# Editing a minibinder against a Pseudomonas GNAT family N-acetyltransferase

The target is a GNAT family N-acetyltransferase from Pseudomonas.

Target sequence: MPTFELHAAQRDDWPCLDNLLQFYLHDLSQWLPLPLGAHGLFAMQSMEPYWRAAGTLPWLIRVDGQLVGFVTQDQQRRVAGAQYNLGYLFICRGWRRQGLGRAVVKQLLERYSGPWQVLHLEANRPARLFWSQVLEQLSGQPCLGQPCEADGYPATLYLCPGLPSSSTT

Starting binder: LEFDDKVNKSFDPWFIITSEEVFEKETPDGRYLFIIYKKFNGDYYLVVFDNGKLVLRKKVKVDLPQ

Structure prediction before any mutation:
């Protein structure tokens, strides 16, 4: 697993986040009919209200100074008891399947003691496998997804209590 | 799990990426921003920000011109 850094995105980084989100939307288009606009970008609203929203923390992911993706944490909870929501997680395709996604999630859970909400589309089987395994590994217990709906789309939601205490469990 | 529908849904990551902005107007003093979002299922929402803080999110009907 490569060594990585999470850098808190600043206002000047918002255009970079917008660009990375386009690649996230391309991956997501496997399961959603996301239209392209006239300029070849996925049609979406301005992201500025989200980037600047209270409780939103966008993180750039870097390996040896190289930008490889981003992750956002926010407070857009859907269930009582959630303190943090994991909004977007994107890792550039060339850096996937090396344990980097799990390590990023682990570091967030170490820095911010949950509970954490995670949501993915029901149709997104790779995300289902990733989240069910990662949340179980990190919490030390099965983390069962609950069926729900995300703006009319079938989804699965997890509420992860966070990492076990520093004592072994 | 107990679901909580009082969360600010216009900043929800799924709402944002499944919505198209079809109207936007800011007051002359810049305090209020009014946006109408169209969902891919055909629904419309009016969203109002007061200095960047969400103060209204309401499903609305948008009639086509005759």
């Amino acid at each position: 697993m490569p060594t990585f850094e999470l850098h808190a995105a600043q206002r000047d980084d918002w255009p970079c986040l917008d660009n990375l989100l386009q690649f996230y939307l391309h991956d997501l288009s496997q399961w959603l009919p996301l239209p392209l606009g006239a300029h070849g970008l996925f049609a979406m609203q301005s992201m500025e209200p989200y980037w600047r929203a209270a409780g939103t923390l966008p993180w750039l992911i870097r390996v040896d100074g190289q930008l490889v993706g981003f992750v956002t944490q926010d407070q857009q909870r859907r269930v009582a008891g959630a303190q943090y929501n994991l909004g977007y997680l994107f890792i550039c395709r060339g850096w996937r399947r090396q344990g980097l996604g799990r390590a990023v999630v682990k570091q967030l859970l170490e820095r911010y003691s949950g509970p954490w909400q995670v949501l993915h589309l029901e149709a997104n089987r790779p995300a289902r496998l990733f989240w069910s395994q990662v949340l179980e590994q990190l919490s030390g217990q099965p983390c069962l997804g609950q069926p729900c709906e995300a703006d009319g789309y079938p989804a699965t939601l997890y509420l992860c209590p966070g990492l076990p205490s520093s004592s072994t469990t | 799990l107990e679901f909580d529908d009082k969360v600010n849904k216009s900043f929800d990551p799924w709402f944002i990426i499944t919505s198209e902005e079809v109207f936007e107007k800011e007051t002359p003093d810049g305090r209020y921003l009014f946006i109408i979002y169209k969902k891919f299922n055909g629904d419309y929402y009016l969203v109002v920000f007061d200095n960047g803080k969400l103060v209204l999110r309401k499903k609305v009907k948008v009639d086509l011109p005759q």

None of these binders has been made or assayed, so every structure and outcome here is a computed prediction.

## Candidate 1: F15R/E21Q

In the starting binder, our first parent, Phe15 hydrogen-bonds through its backbone to target Asp151, and Glu21 rests against target Gln45. Replacing them with arginine and glutamine is predicted to be deleterious, so the parent stays.

The candidate has no reliable modelled placement, which leaves no contacts to explain the result. Arginine looks like a natural partner for an aspartate, but the existing bond uses the backbone, and nothing guarantees that a new side chain can reach the charge.

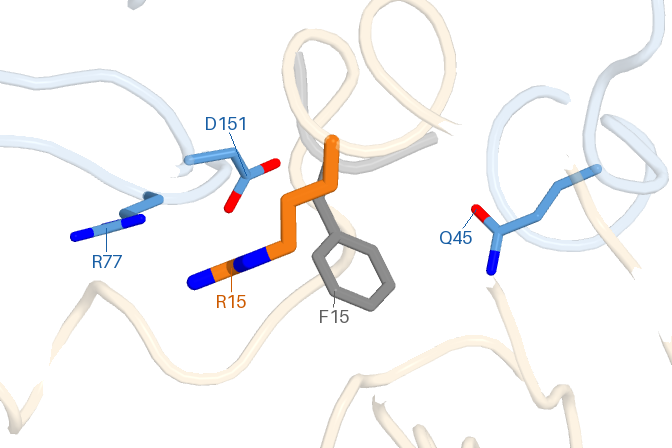
F15R with target Gln45, Arg77 and Asp151; close-ups show the old side chain in gray, the new one in orange and target residues in blue. The close-ups each come from a single predicted structure, whose polar contacts are dashed; a bond that most other predictions lack is treated as absent in the text.

## Candidate 2: E24R/F49M/G52K

Binder Glu24 has no consistent partner, Phe49 lies against target Pro49, and Gly52 just grazes target Arg52. Together these edits are expected to help, and the candidate becomes the parent.

Arg24 forms a salt bridge with target Glu48. Met49 keeps target Pro49 and adds Arg52 and Ala53, while Lys52 lies along target Arg52, Ala53 and Ala54, pairing its backbone with that of Ala54. Complementary charge and broader coverage probably outweigh the backbone hydrogen bonds lost at binder Pro13 and Ile16, though no single edit can take the credit.

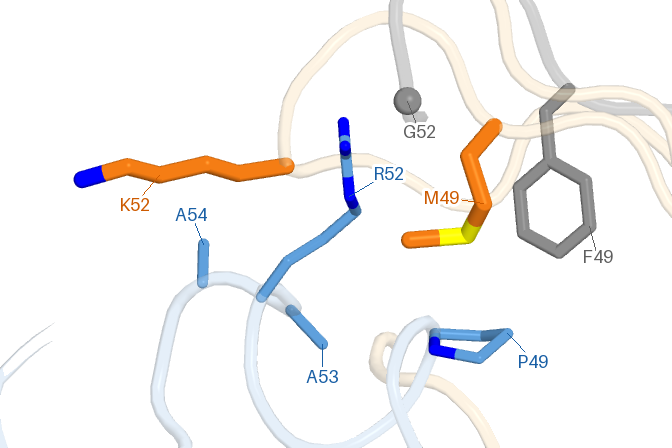
F49M and G52K beside target Pro49, Arg52, Ala53 and Ala54.

## Candidate 3: F15H/T18W/R24Y

The parent's Phe15 brushes target Asp151, Thr18 hydrogen-bonds to that aspartate and touches target Tyr153, and Arg24 pairs with target Glu48. The prediction for this trio is strongly deleterious, and it is dropped.

No dependable bound arrangement emerges. Tyrosine cannot preserve the salt bridge, and tryptophan puts a bulky ring where a small hydrogen-bonding side chain sits, so either could contribute.

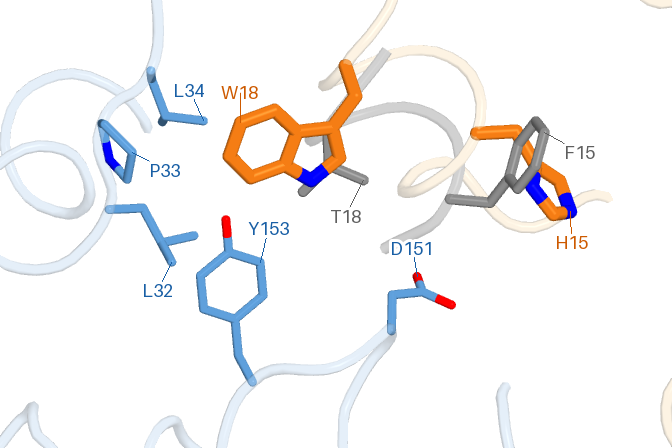
T18W and F15H with target Leu32, Pro33, Leu34, Asp151 and Tyr153.

## Candidate 4: I16L/E21A

Ile16, in the binder's helix, contacts target Met44, Met47 and Pro49, while Glu21, on the first strand, hardly reaches target Ala43. The pair is predicted to be beneficial and is carried forward.

Leu16 settles against target Met47 and Tyr50 and makes a backbone hydrogen bond to Ser46. Ala21 touches target Gln45 and bonds backbone to backbone with Met44. Binder Pro13 also regains its hydrogen bond to target Tyr88. Leucine's shape may suit this greasy patch, or alanine may let the chains approach more closely, but the effects are not separated.

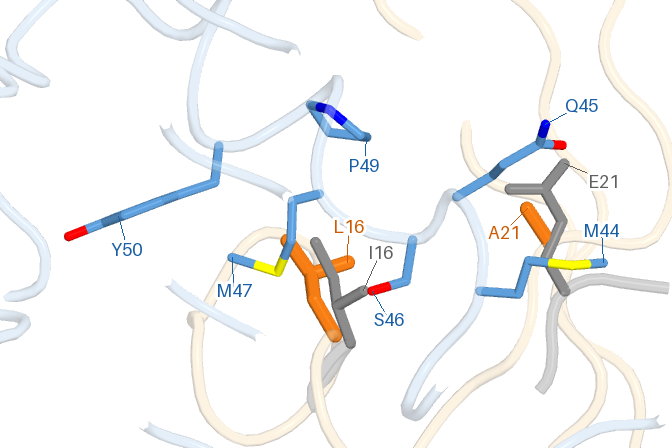
I16L and E21A with target Met44, Gln45, Ser46, Met47, Pro49 and Tyr50.

## Candidate 5: W14F

Binder Trp14 sits in the helix among target Leu28, Leu119, Leu121 and Ala150. Shrinking it to phenylalanine is expected to help, giving a new parent.

Phe14 gives up target Leu28, keeps the other three and adds Asp151 and Tyr153. The binder also shifts: its first two residues lose contacts, while Asn8 bonds to the backbone of target Arg77 and Ser10 meets target Gln75 and Gln76. As a lone edit, W14F earns the credit. The smaller ring plausibly keeps the hydrophobic contact while letting the preceding loop seat better.

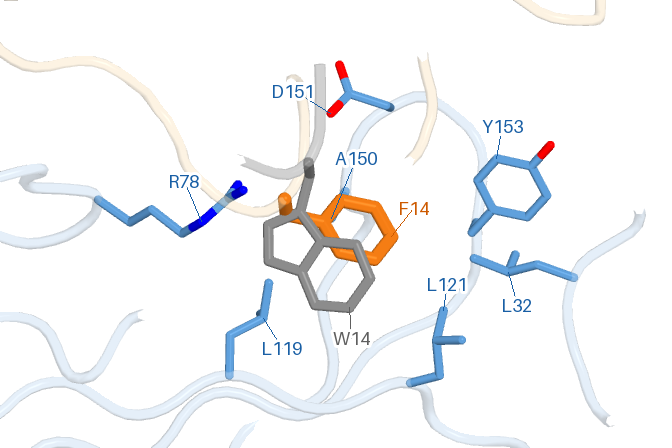
W14F among target Leu32, Arg78, Leu119, Leu121, Ala150, Asp151 and Tyr153.

## Candidate 6: P13Y/T18Y

Pro13 begins the binder's helix, surrounded by target Tyr50, Asp74, Gln76, Gly87 and Tyr88. Binder Thr18 now only skims target Leu32, Asp151 and Tyr153. Tyrosines at both positions are expected to hurt badly, and neither is kept.

The binder cannot be placed with confidence. A likely cause is that the snug site around the proline has no room for a large ring, although position 18 may share the blame.

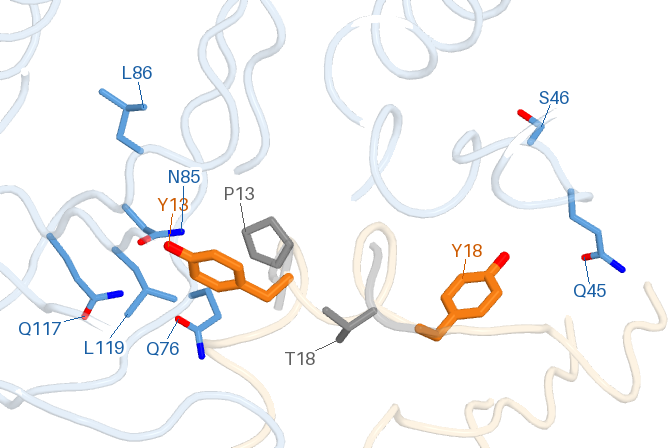
P13Y and T18Y overlaid on the parent's pose, with target Gln45, Ser46, Gln76, Asn85, Leu86, Gln117 and Leu119.

## Candidate 7: S10P/I35L/L54N

Binder Ser10 touches target Gln75 and Gln76 and bonds to the Gln75 backbone. Binder Ile35 leans on target Pro49, and Leu54 covers target Ala53 and Ala54, with a backbone bond to the latter. This set is predicted to be strongly deleterious, so the parent stands.

Pro10 has no lasting contact, and Leu35 still meets target Pro49. Asn54 retains the backbone bond but loses the packing. Removing the serine hydroxyl and the nonpolar cover over two alanines could both be costly.

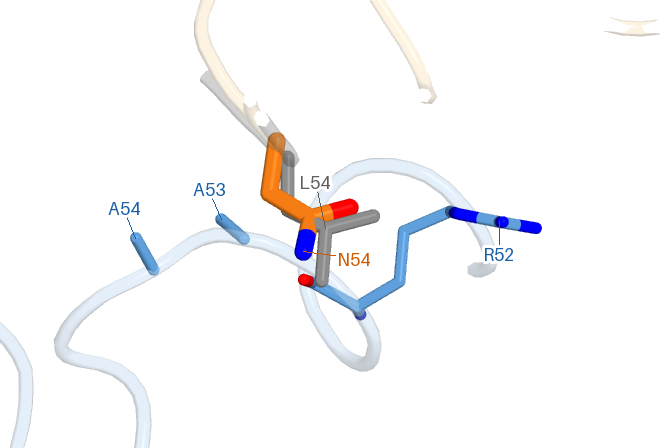
L54N next to target Arg52, Ala53 and Ala54.

## Candidate 8: N8D/F11L/F40L

All three positions lie in binder loops. Asn8 bonds to the backbone of target Arg77, Phe11 contacts target Pro49, Tyr50 and Ala53, and Phe40 contacts target Leu34 and Pro35. The edits are expected to hurt considerably and are discarded.

Asp8 loses the bond, perhaps because aspartate lacks asparagine's side-chain donor. Leu11 gives up target Ala53 but gains a backbone bond to Gln76, and Leu40 moves onto target Pro33, Leu34 and Tyr153. Both leucines find partners, yet they may cover these surfaces less well than the rings.

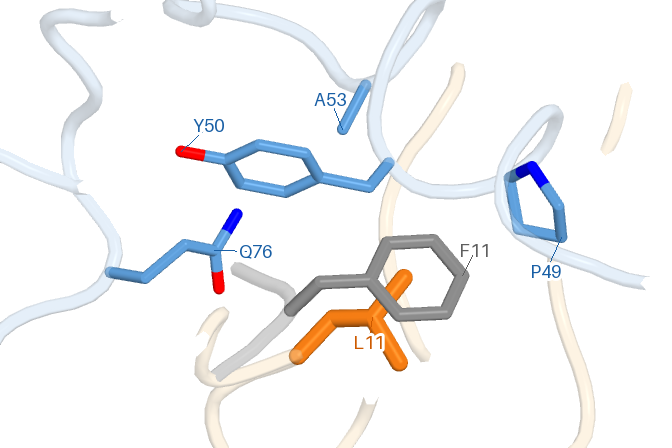
F11L with target Pro49, Tyr50, Ala53 and Gln76.

## Candidate 9: L33K

Leu33, on the binder's second strand, rests on target Pro49. Lysine here is predicted to be highly deleterious, leaving the parent in place.

This edit alone is enough to make the binding mode uncertain. Pressing a charge against a nonpolar proline ring probably costs hydration with little in return, and the lysine might also disturb the binder's own packing.

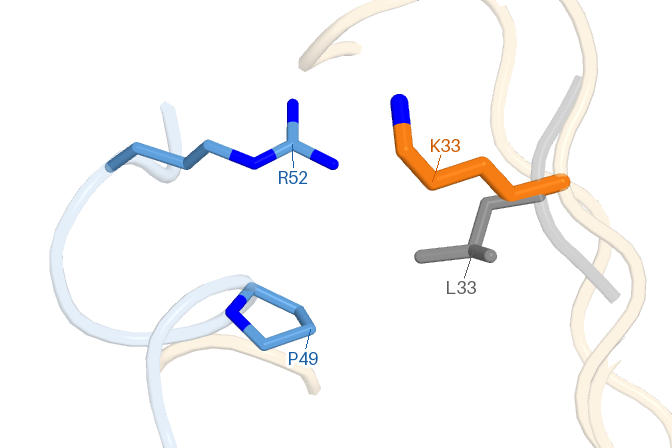
L33K superimposed on the parent's pose, near target Pro49 and Arg52.

## Candidate 10: F14A/F15H/L54M

Binder Phe14 occupies the patch around target Leu119 and Leu121, Phe15 touches and backbone-bonds to target Asp151, and Leu54 covers target Ala53 and Ala54. A large deleterious effect is predicted, and the edits go no further.

There is no trustworthy pose to inspect. Stripping the ring from position 14 presumably leaves its hydrophobic site unfilled, but the other two edits cannot be cleared.

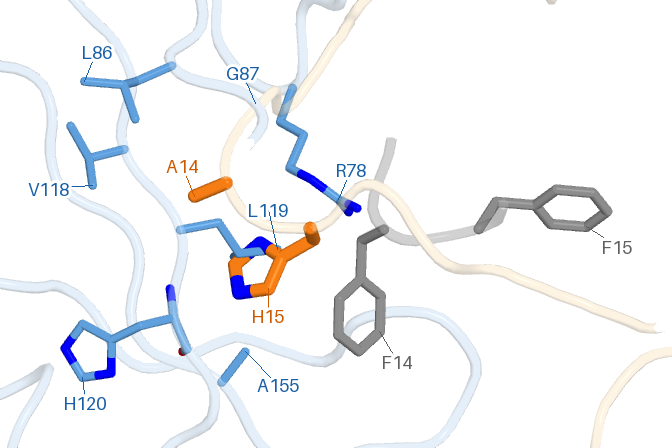
F14A and F15H laid onto the parent's pose, with target Arg78, Leu86, Gly87, Val118, Leu119, His120 and Ala155.

## Candidate 11: R24K/L54R

The parent's Arg24 forms its salt bridge with target Glu48 while sitting near the like-charged target Arg52. Its Leu54 lies over target Ala53 and Ala54. These edits are expected to hurt, so the parent is retained.

Lys24 preserves the salt bridge. Arg54 keeps the backbone bond to target Ala54 and adds a bond to the Arg52 backbone, but leaves Ala53. Binder Glu26 ends up near target Glu48, and binder Asn8, Ser10 and Phe11 lose contacts. That repulsion and the looser loop may outweigh the new bond.

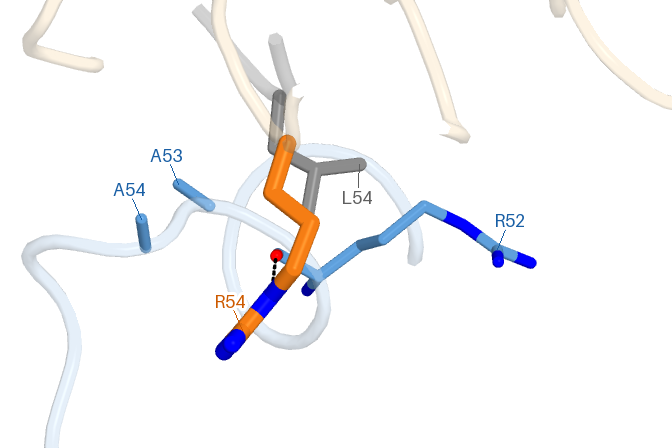
L54R alongside target Arg52, Ala53 and Ala54.

## Candidate 12: F15Y/L33F

Binder Phe15 holds target Asp151 through packing and a backbone bond, and Leu33 meets target Pro49. Enlarging both is predicted to be strongly deleterious, and the candidate is set aside.

Phe33 spreads across target Glu48, Pro49 and Arg52, but Tyr15 scarcely reaches target Asp151. The binder's N-terminus regains contacts while its Asn8 and Ser10 lose theirs, undoing part of the rearrangement seen with W14F. The added bulk may push the binder into a poorer seat.

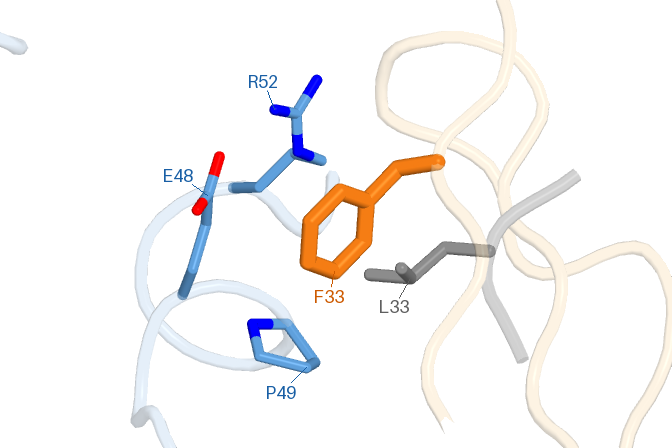
L33F with target Glu48, Pro49 and Arg52.

## Candidate 13: K53I

Lys53, in a binder loop, makes only glancing contact with target Ala54. Isoleucine is predicted to be about neutral, and the parent keeps its lysine.

Ile53 is just as marginal a contact. The side chain probably contributes little to the interface, which would explain why losing its charge hardly matters.

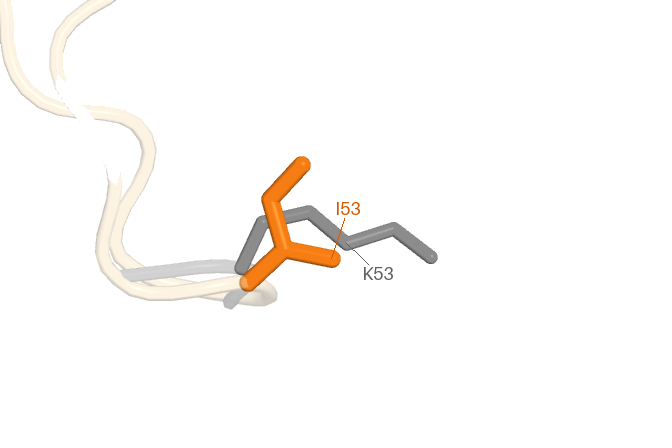
K53I, with no target residue near enough to draw.

## Candidate 14: L33I/N51E

Binder Leu33 sits against target Pro49, and loop residue Asn51 hydrogen-bonds to target Arg52. The combination is expected to hurt a great deal and is not adopted.

Glu51 does form a salt bridge with target Arg52, but Ile33 leaves target Pro49 and only brushes Arg52. Binder Asn8, Ser10 and Phe11 lose contacts too. Isoleucine branches closer to the backbone than leucine and may fit this spot poorly, at a cost the salt bridge apparently cannot repay.

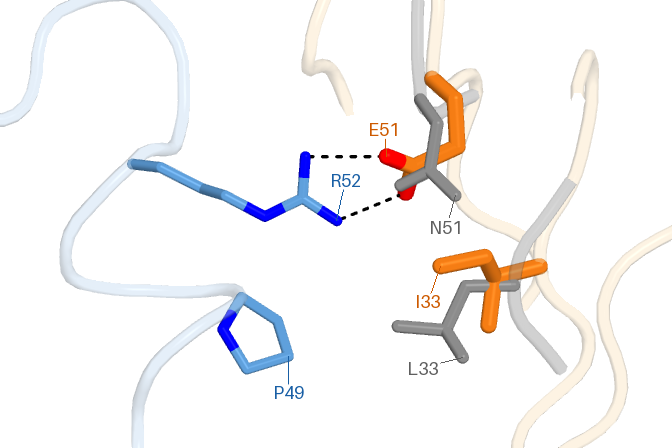
N51E and L33I near target Pro49 and Arg52.

## Candidate 15: P13S/F15A/R24G

Binder Pro13 nestles by target Tyr50 and Tyr88, Phe15 engages target Asp151, and Arg24 pairs with target Glu48. Changing all three is predicted to be severely deleterious, so the parent carries on.

The modelled complex is too uncertain to read. The edits remove two rings and a salt bridge at once, and glycine may weaken the strand, so several causes are plausible.

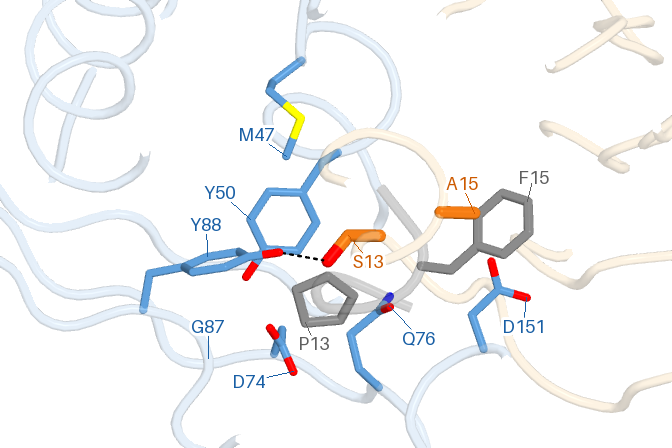
P13S and F15A with target Met47, Tyr50, Asp74, Gln76, Gly87, Tyr88 and Asp151.

## Candidate 16: A21K/L54N

Binder Ala21 touches target Gln45, while Leu54 covers target Ala53 and Ala54. This pair is expected to hurt substantially and is left behind.

Lys21 still touches target Gln45. Asn54 keeps its backbone bond, contacts target Arg52 and Ala53, and even gains a hydrogen bond to Arg52. Binder Ser10 and Phe11 lose some packing, but the contacts do not readily explain so large a drop. L54N also appears in candidate 7, which makes it a suspect without isolating it.

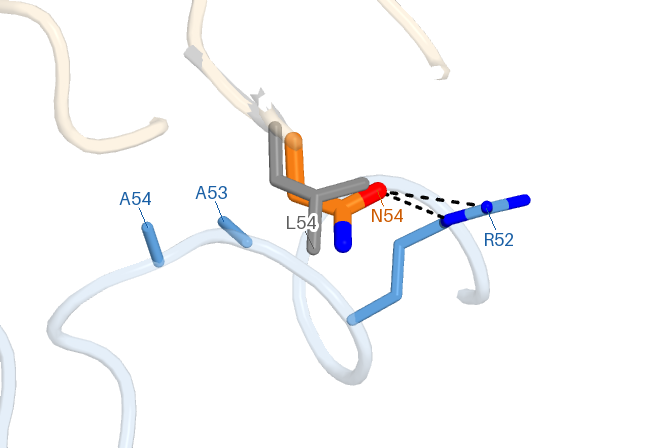
L54N with target Arg52, Ala53 and Ala54.

## Candidate 17: L16F/I17L/N51S

In the binder's helix, Leu16 contacts target Met47 and Tyr50, and Ile17 contacts target Leu21, Leu25, Leu28 and Tyr88. Binder Asn51 bonds to target Arg52. The predicted effect is strongly deleterious, and the parent is unchanged.

Ser51 preserves its bond, but the binder shifts. Phe16 trades target Tyr50 for Gln45, Leu17 trades target Leu21 and Leu28 for Tyr24 and Met44, and Phe11 comes off target Pro49. The helix face remains hydrophobic, so a mismatch in shape is the likelier problem.

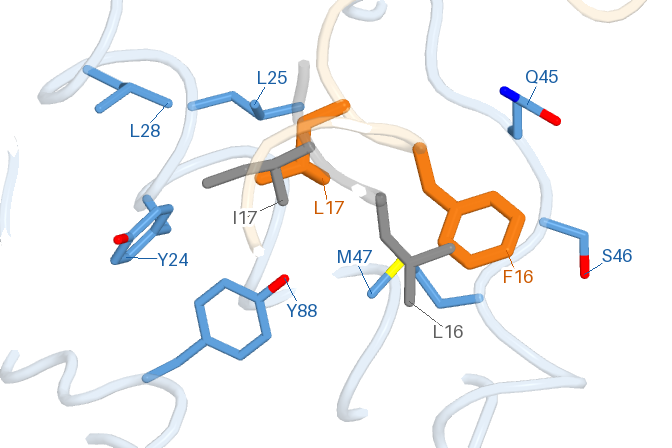
I17L and L16F with target Tyr24, Leu25, Leu28, Gln45, Ser46, Met47 and Tyr88.

## The resulting design and what this target wants

The best design is candidate 5, which carries W14F/I16L/E21A/E24R/F49M/G52K. It is predicted to be a far better binder than the start, with a confidently modelled interface.

Final binder: LEFDDKVNKSFDPFFLITSEAVFRKETPDGRYLFIIYKKFNGDYYLVVMDNKKLVLRKKVKVDLPQ

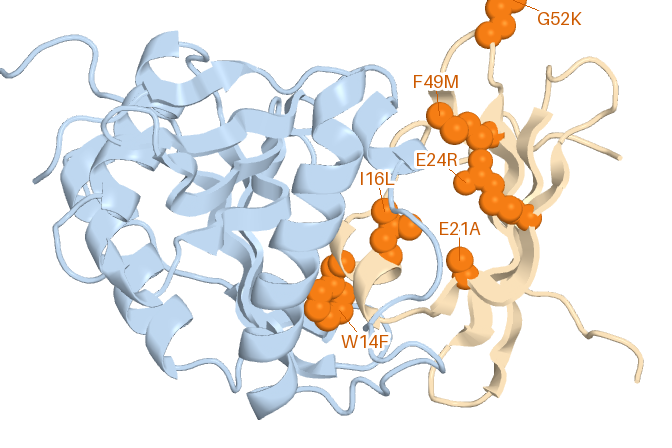
The whole final complex, with the target in pale blue, the binder in pale orange and side chains that differ from the start as orange spheres.

The predictions favor a closely fitted hydrophobic helix. Binder Pro13 sits by target Tyr50 and Tyr88, Phe14 on target Leu119 and Leu121, Leu16 on target Met47 and Tyr50, and Ile17 on target Leu21, Leu25 and Leu28. Phenylalanine over tryptophan at position 14 is the one gain traced to a single edit. Binder Phe15, at target Asp151, also looks worth keeping, although it is only ever edited alongside other positions.

Around target Pro49, they favor nonpolar side chains: binder Phe11, Leu33, Ile35 and Met49. Nearby, they favor Arg24 opposite target Glu48, a small Ala21 against target Gln45, and Leu54 over target Ala53 and Ala54. In the final model Leu54 makes the backbone bond to Ala54, and binder Lys52 is no longer a steady contact. Binder Asn8 and Ser10 bond to the target backbone, and their contacts weaken in many of the poorer candidates.

The predictions argue most directly against lysine at binder position 33. From combined edits, they also discourage replacing Pro13, cutting Phe14 down to alanine, placing large rings at 16 or 18, and making position 54 polar. Overall, they favor preserving the fit of the nonpolar contacts over adding a hydrogen bond or salt bridge at its expense.